# Side-chain changes in a minibinder against a DUF5655 protein

The starting design is an 89-residue helical minibinder, modelled against the strands and loops of a DUF5655 domain-containing protein from Alphaproteobacteria.

Target: MTDSAEASLELIIERIEREYSNFSVSSRWGRRQLMLDRKMFATFSELDMSFKLGEDQLRQAYSIDGAETWNPKGRKNPPRSWVMVPVSQNRHWMPLALEAAEYLSKSGS

Starting design: QESNVDFSKLSEDERFAIKFFAYYLADKLGDKGKKILKYFPDEEFSEEQYLAFSEEQHKKIAKFAVEVIKTKGSGKAAKEVLELYKEIQ

Binder helices 1 and 4 meet the target's Trp29, while helix 3 lies across its Gln33, Met40, Trp70 and Pro79. Acidic binder residues pair with the target's Arg28, Arg38, Lys73 and Arg75.

Structures and binding outcomes alike come from a model's assessment of each interface, not from measurement. Each mutant is made from, and compared with, the best design so far, called the reference.

## F16L and L51H

Binder Phe16 rests on target Arg28 and Trp29, and binder Leu51 on target Lys73 and Pro79. Should the binder carry F16L and L51H, its affinity is predicted to fall. No reliable pose emerges; weaker nonpolar packing at either site could be responsible.

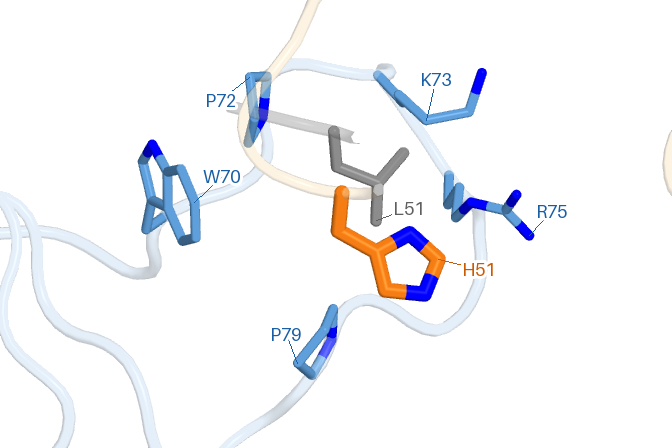
L51H is shown by target Lys73 and Pro79, with the old side chain gray, the new orange and target residues blue. Each close-up shows one of several predicted models, with close polar atoms joined by dashes; a bond that most other predictions lack is treated as absent in the text.

## E47V and L51Q

In binder helix 3, Glu47 pairs with target Arg75, near Leu51's contact with target Pro79. The predicted result of E47V with L51Q is that binding deteriorates. The mutant's placement is uncertain, but it plausibly sacrifices both charge pairing and hydrophobic contact.

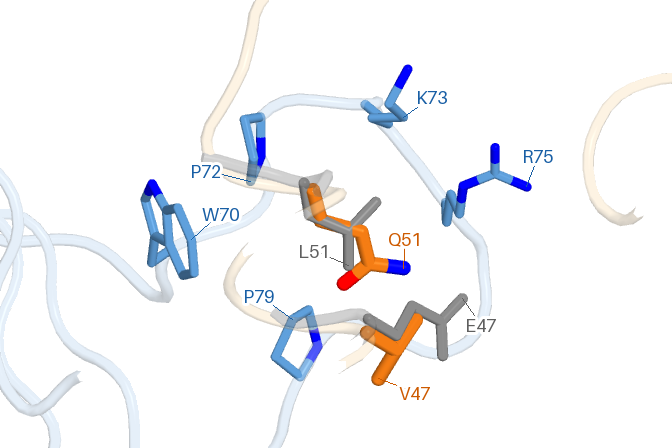
E47V and L51Q are shown with target Lys73, Arg75 and Pro79.

## F40Y and Q57E

Binder Phe40 has no stable target contact, while Gln57 hydrogen-bonds to the backbone of target Trp29. Against the reference, F40Y with Q57E likely ties on binding, and neither is kept. Glu57 forms a salt bridge with target Arg31, perhaps an even trade of polar interactions.

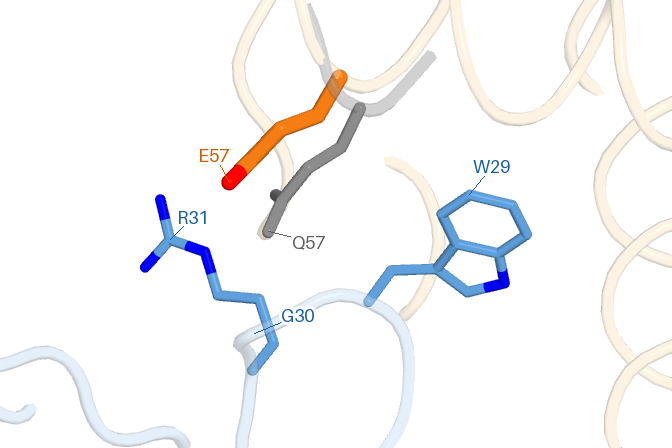
Q57E is shown with target Trp29 and Arg31.

## Q49E, S54K and K60V

Binder Gln49 contacts target Gln33 and Met40; binder Ser54 has no steady partner, and Lys60 grazes target Trp29. With Q49E, S54K and K60V, affinity is expected to fall. The model finds no dependable pose, so contacts cannot identify the cause.

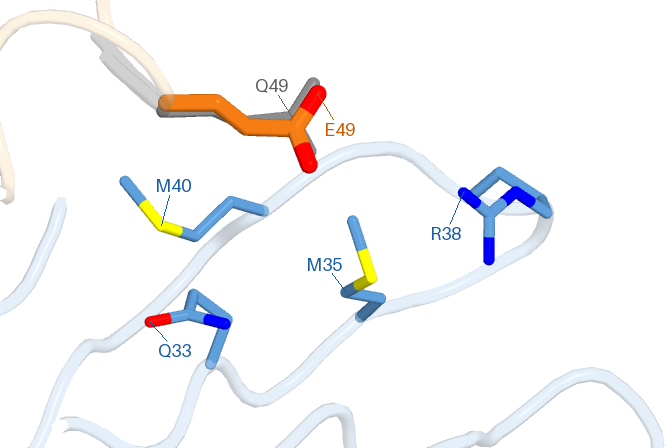
Q49E is shown with target Gln33 and Met40.

## D27Y and F64M

Binder Asp27 pairs with target Lys73 and Arg75, and binder Phe64 lies against target Trp29. For D27Y with F64M, predicted binding holds steady, and the reference stays. Tyr27 rests on Arg75, and Met64 still meets Trp29. Salt bridges disappear, possibly offset by new contacts, including a bond from the binder's backbone to Lys73.

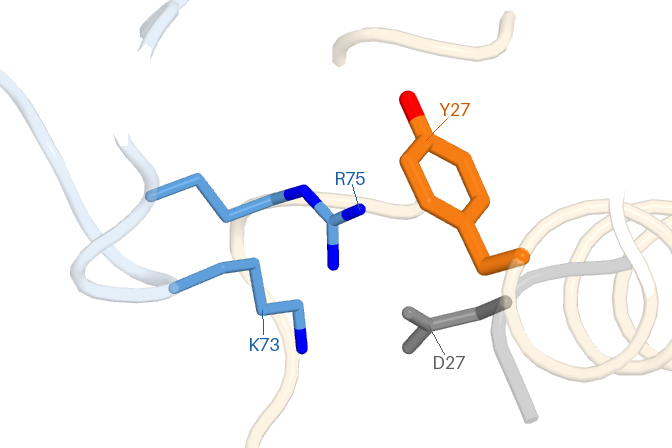
D27Y is shown with target Lys73 and Arg75.

## A52M and I61L

Binder Ala52 sits against target Thr43 and Trp70, its backbone bonded to target Arg31; binder Ile61 touches target Trp29. Against the reference, A52M with I61L likely loses on binding. No trustworthy pose results. Methionine may be too large for the alanine's site, although I61L could contribute.

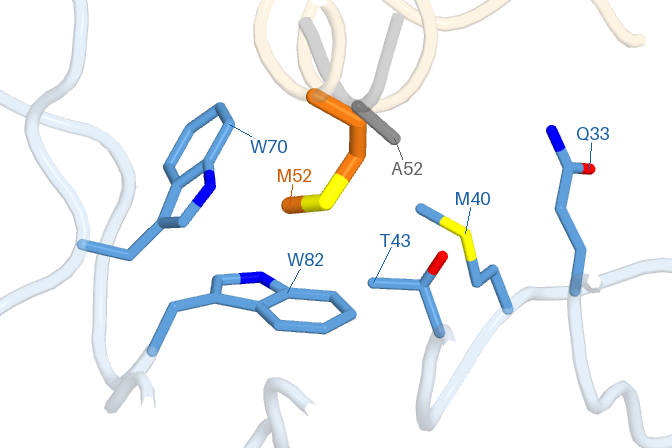
A52M is shown with target Thr43 and Trp70.

## F53Y and E55D

Phe53, in a binder loop, leans on target Arg31, and binder Glu55 pairs with target Lys73. Should the binder carry F53Y and E55D, its affinity is predicted to rise, and this mutant becomes the reference.

Tyr53 hydrogen-bonds to the target's Arg28 backbone, contacts its Trp29, Arg31 and Gln33, and bonds through its own backbone to Lys73. Asp55 preserves the salt bridge. The added hydroxyl probably anchors the ring, though neither change is tested alone.

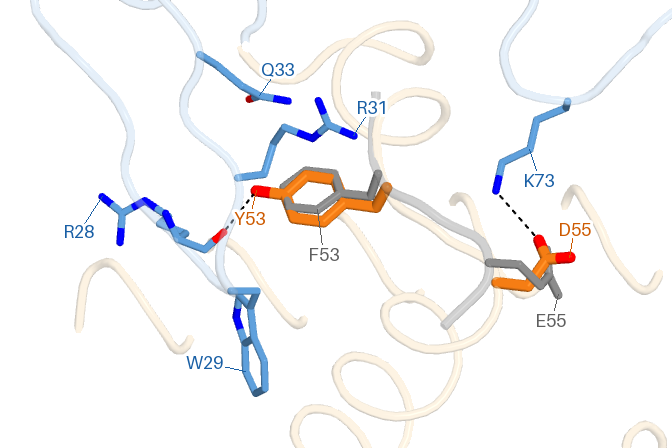
F53Y and E55D are shown with target Arg28, Trp29, Arg31, Gln33 and Lys73.

## E48Q, A52R and K60Q

Binder Glu48 now lies against target Trp70, Pro79 and Trp82. Binder Ala52 also meets Trp70, and Lys60 skims target Trp29. The prediction for E48Q, A52R and K60Q is that binding deteriorates sharply. No reliable pose is found, again suggesting crowding at position 52, here with positive charge added against a basic surface.

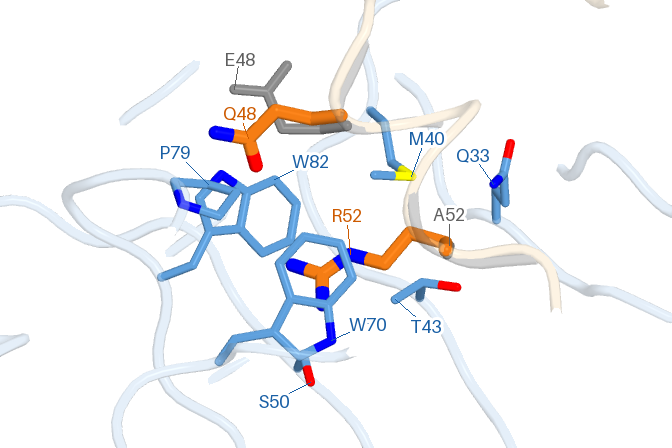
E48Q and A52R are laid onto the earlier design's pose beside target Thr43, Trp70 and Trp82.

## F16V, L51Y and Y53Q

Binder Phe16 and Tyr53 both engage target Arg28 and Trp29, while binder Leu51 touches target Pro79. Against the reference, F16V with L51Y and Y53Q likely loses heavily on binding. Val16 scarcely reaches Trp29, and Gln53 keeps only the backbone bond to target Lys73. Tyr51 gains contacts, including a hydrogen bond to target Asn71, but these apparently cannot replace the lost aromatic packing.

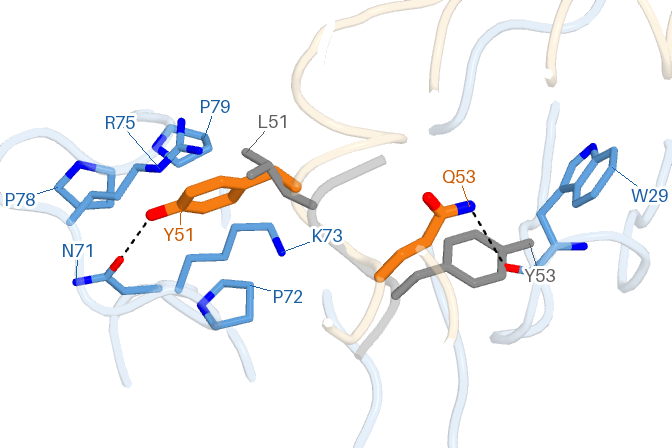
L51Y and Y53Q are shown with target Trp29, Asn71, Lys73 and Pro79.

## Y53S and H58Q

Binder Tyr53 spans target Arg28 to Gln33, and binder His58 hydrogen-bonds to target Lys73. With Y53S and H58Q, affinity is expected to fall. Gln58 retains that bond, whereas Ser53 bonds only to the target's Trp29 backbone, pointing to the missing ring as the cause.

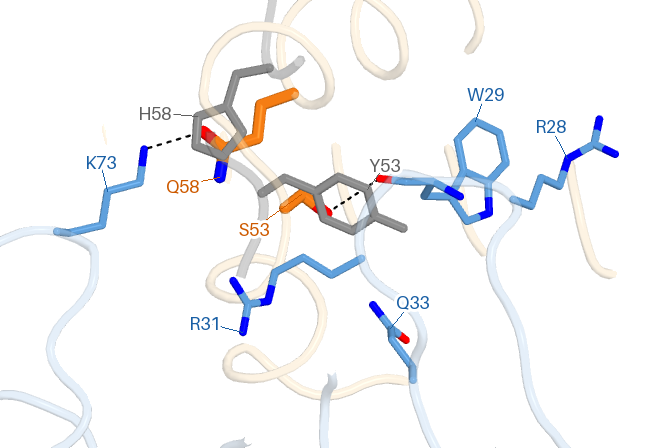
Y53S and H58Q are shown with target Trp29, Arg31 and Lys73.

## N4K, Q49M and H58S

Binder Asn4 has no steady partner; Gln49 and His58 hydrogen-bond to target Gln33 and Lys73, respectively. For N4K, Q49M and H58S, predicted binding improves, and all are carried forward.

Met49 rests on Gln33, Ser58 still bonds to Lys73, and Lys4 stays unengaged. Binder Glu48 gains a salt bridge to target Lys52 and a hydrogen bond to target Trp82. The binder's Tyr50 backbone bonds to Lys73 as Asp55 loses its salt bridge. The benefit may therefore be indirect.

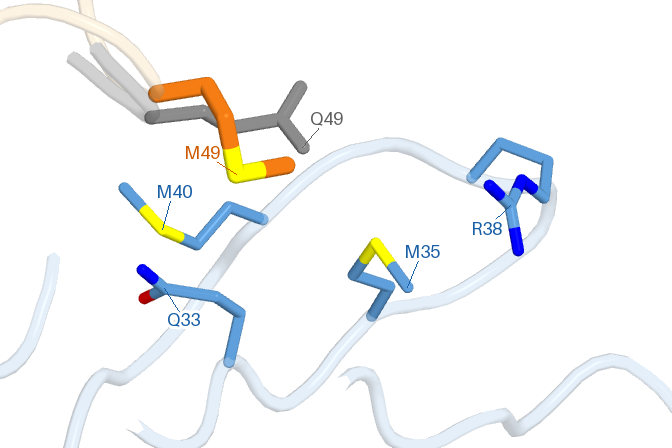
Q49M is shown with target Gln33 and Met40.

## Y53D and D55W

Binder Tyr53 covers target Trp29 and Arg31, while binder Asp55 now only brushes target Lys73. Against the reference, Y53D with D55W likely loses on binding. Both new residues contact only Lys73, suggesting that negative charge cannot substitute for the ring, even near arginines.

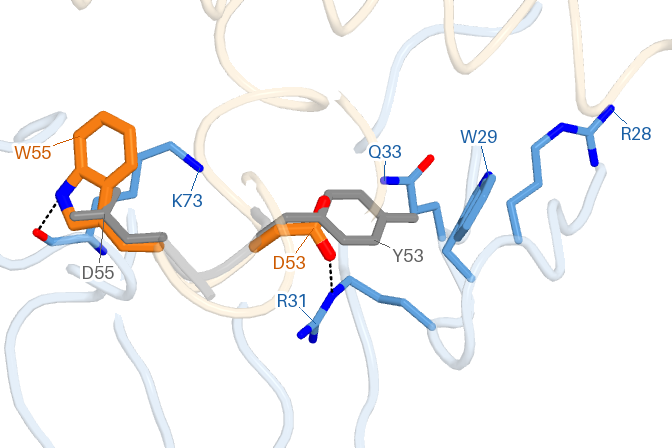
Y53D and D55W are shown with target Arg28, Arg31 and Lys73.

## M49Q and Q57E

Binder Met49 touches target Gln33, and binder Gln57 bonds to target Trp29. Should the binder carry M49Q and Q57E, predicted affinity holds steady, leaving the reference unchanged. Gln49 recovers its hydrogen bonding to Gln33 and Glu57 pairs with target Arg31, but binder Tyr53 loses its bond to Gln33. These effects may cancel.

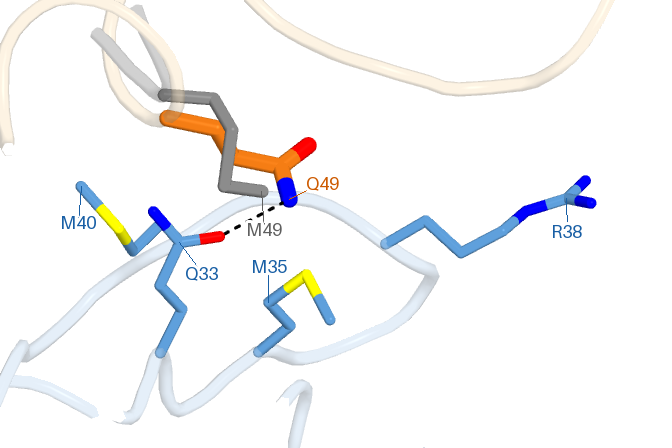
M49Q is shown with target Gln33 and Met40.

## E12F and D13R

In binder helix 1, Glu12 grazes target Arg28 and Asp13 forms a salt bridge with it. The computed result of E12F with D13R is that binding deteriorates. Phe12 adds little contact, and Arg13 lies on target Trp29. Reversing the charge beside Arg28 is the probable cost.

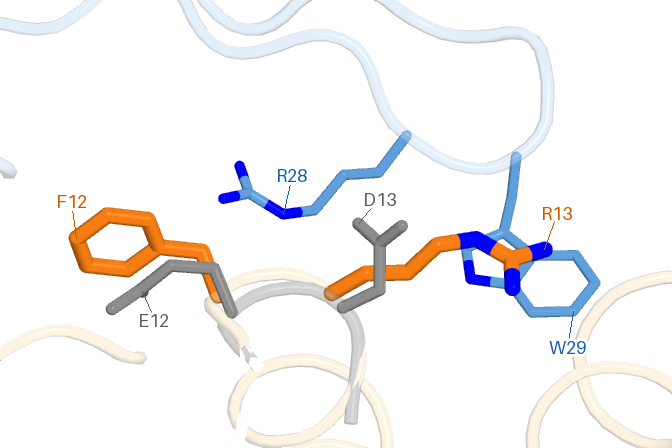
E12F and D13R are shown with target Arg28 and Trp29.

## F20N and K38E

Binder Phe20 just reaches target Lys73, and binder Lys38 makes no lasting contact. Against the reference, F20N with K38E likely ties on binding and is not retained. Neither new residue engages the target steadily, consistent with peripheral positions.

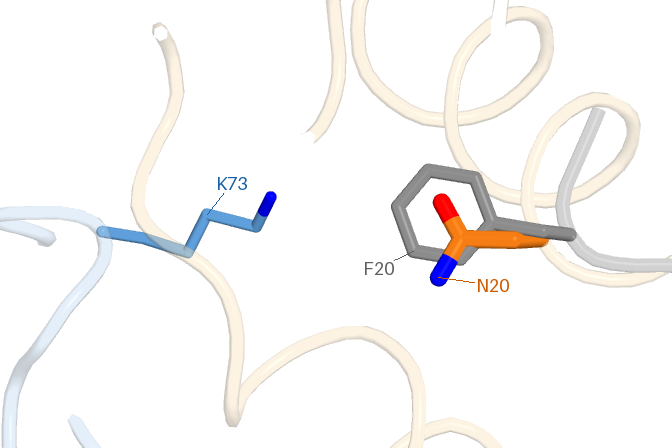
F20N is shown with target Lys73.

## L51Q and Y53R

Binder Leu51 meets target Lys73 and Pro79, and binder Tyr53 lies on target Trp29 and Arg31. With L51Q and Y53R, affinity is expected to fall. Arg53 reproduces the tyrosine's hydrogen bonds but misses Trp29, and Gln51 leaves Pro79. Polar contacts alone appear insufficient.

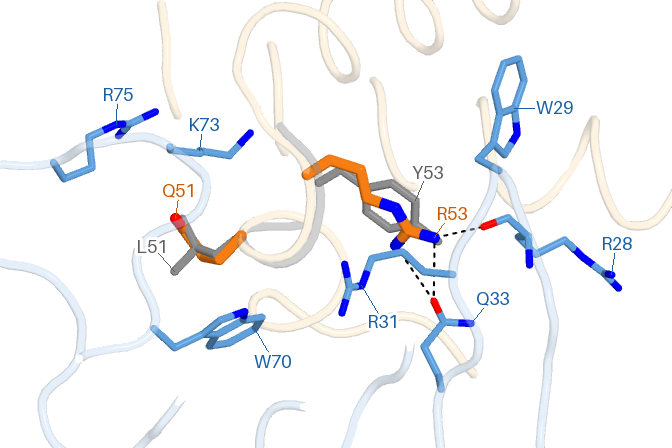
L51Q and Y53R are shown with target Trp29, Arg31 and Lys73.

## V5I and Q57E

Binder Val5 lacks a stable contact, and Gln57 bonds to the target's Trp29 backbone. For V5I with Q57E, predicted binding improves, and both are kept. Ile5 remains unengaged, Glu57 lies along target Arg31 while forming a salt bridge, and binder Met49 reaches target Met40. The extra packing may help, but Q57E also appears in two ties, so the salt bridge alone does not explain the gain.

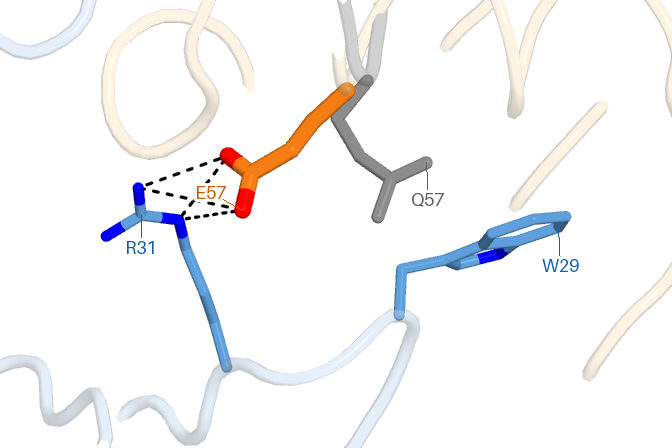
Q57E is shown with target Trp29 and Arg31.

## The final design and what the target favors

The best design carries N4K, V5I, Q49M, F53Y, E55D, Q57E and H58S, and is predicted to bind far better than the start, with a confidently modelled interface.

Final design: QESKIDFSKLSEDERFAIKFFAYYLADKLGDKGKKILKYFPDEEFSEEMYLAYSDEESKKIAKFAVEVIKTKGSGKAAKEVLELYKEIQ

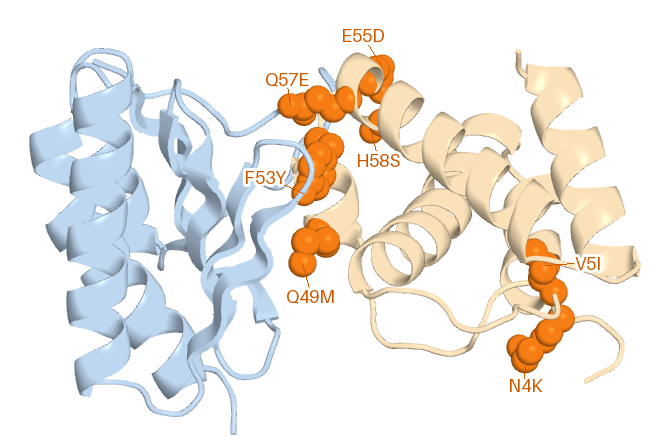
The final complex shows the target pale blue, the binder pale orange and changed side chains as orange spheres.

The predictions favor tyrosine at binder position 53, combining ring packing with hydrogen bonding. They favor hydrophobic residues around target Trp29 (binder Phe16, Ile61, and phenylalanine or methionine at 64), leucine at 51 and a small alanine at 52. Acids at binder positions 13, 48 and 57 complement target Arg28, Lys52 and Arg31, while serine at 58 suffices to bond with target Lys73. Position 49 accepts methionine or glutamine.

Because changes always come in combination, these preferences are inferences. The predictions disfavor bulk at 52, polar replacements at 51, positive charge at 13, and loss of the aromatic ring at 16 or 53.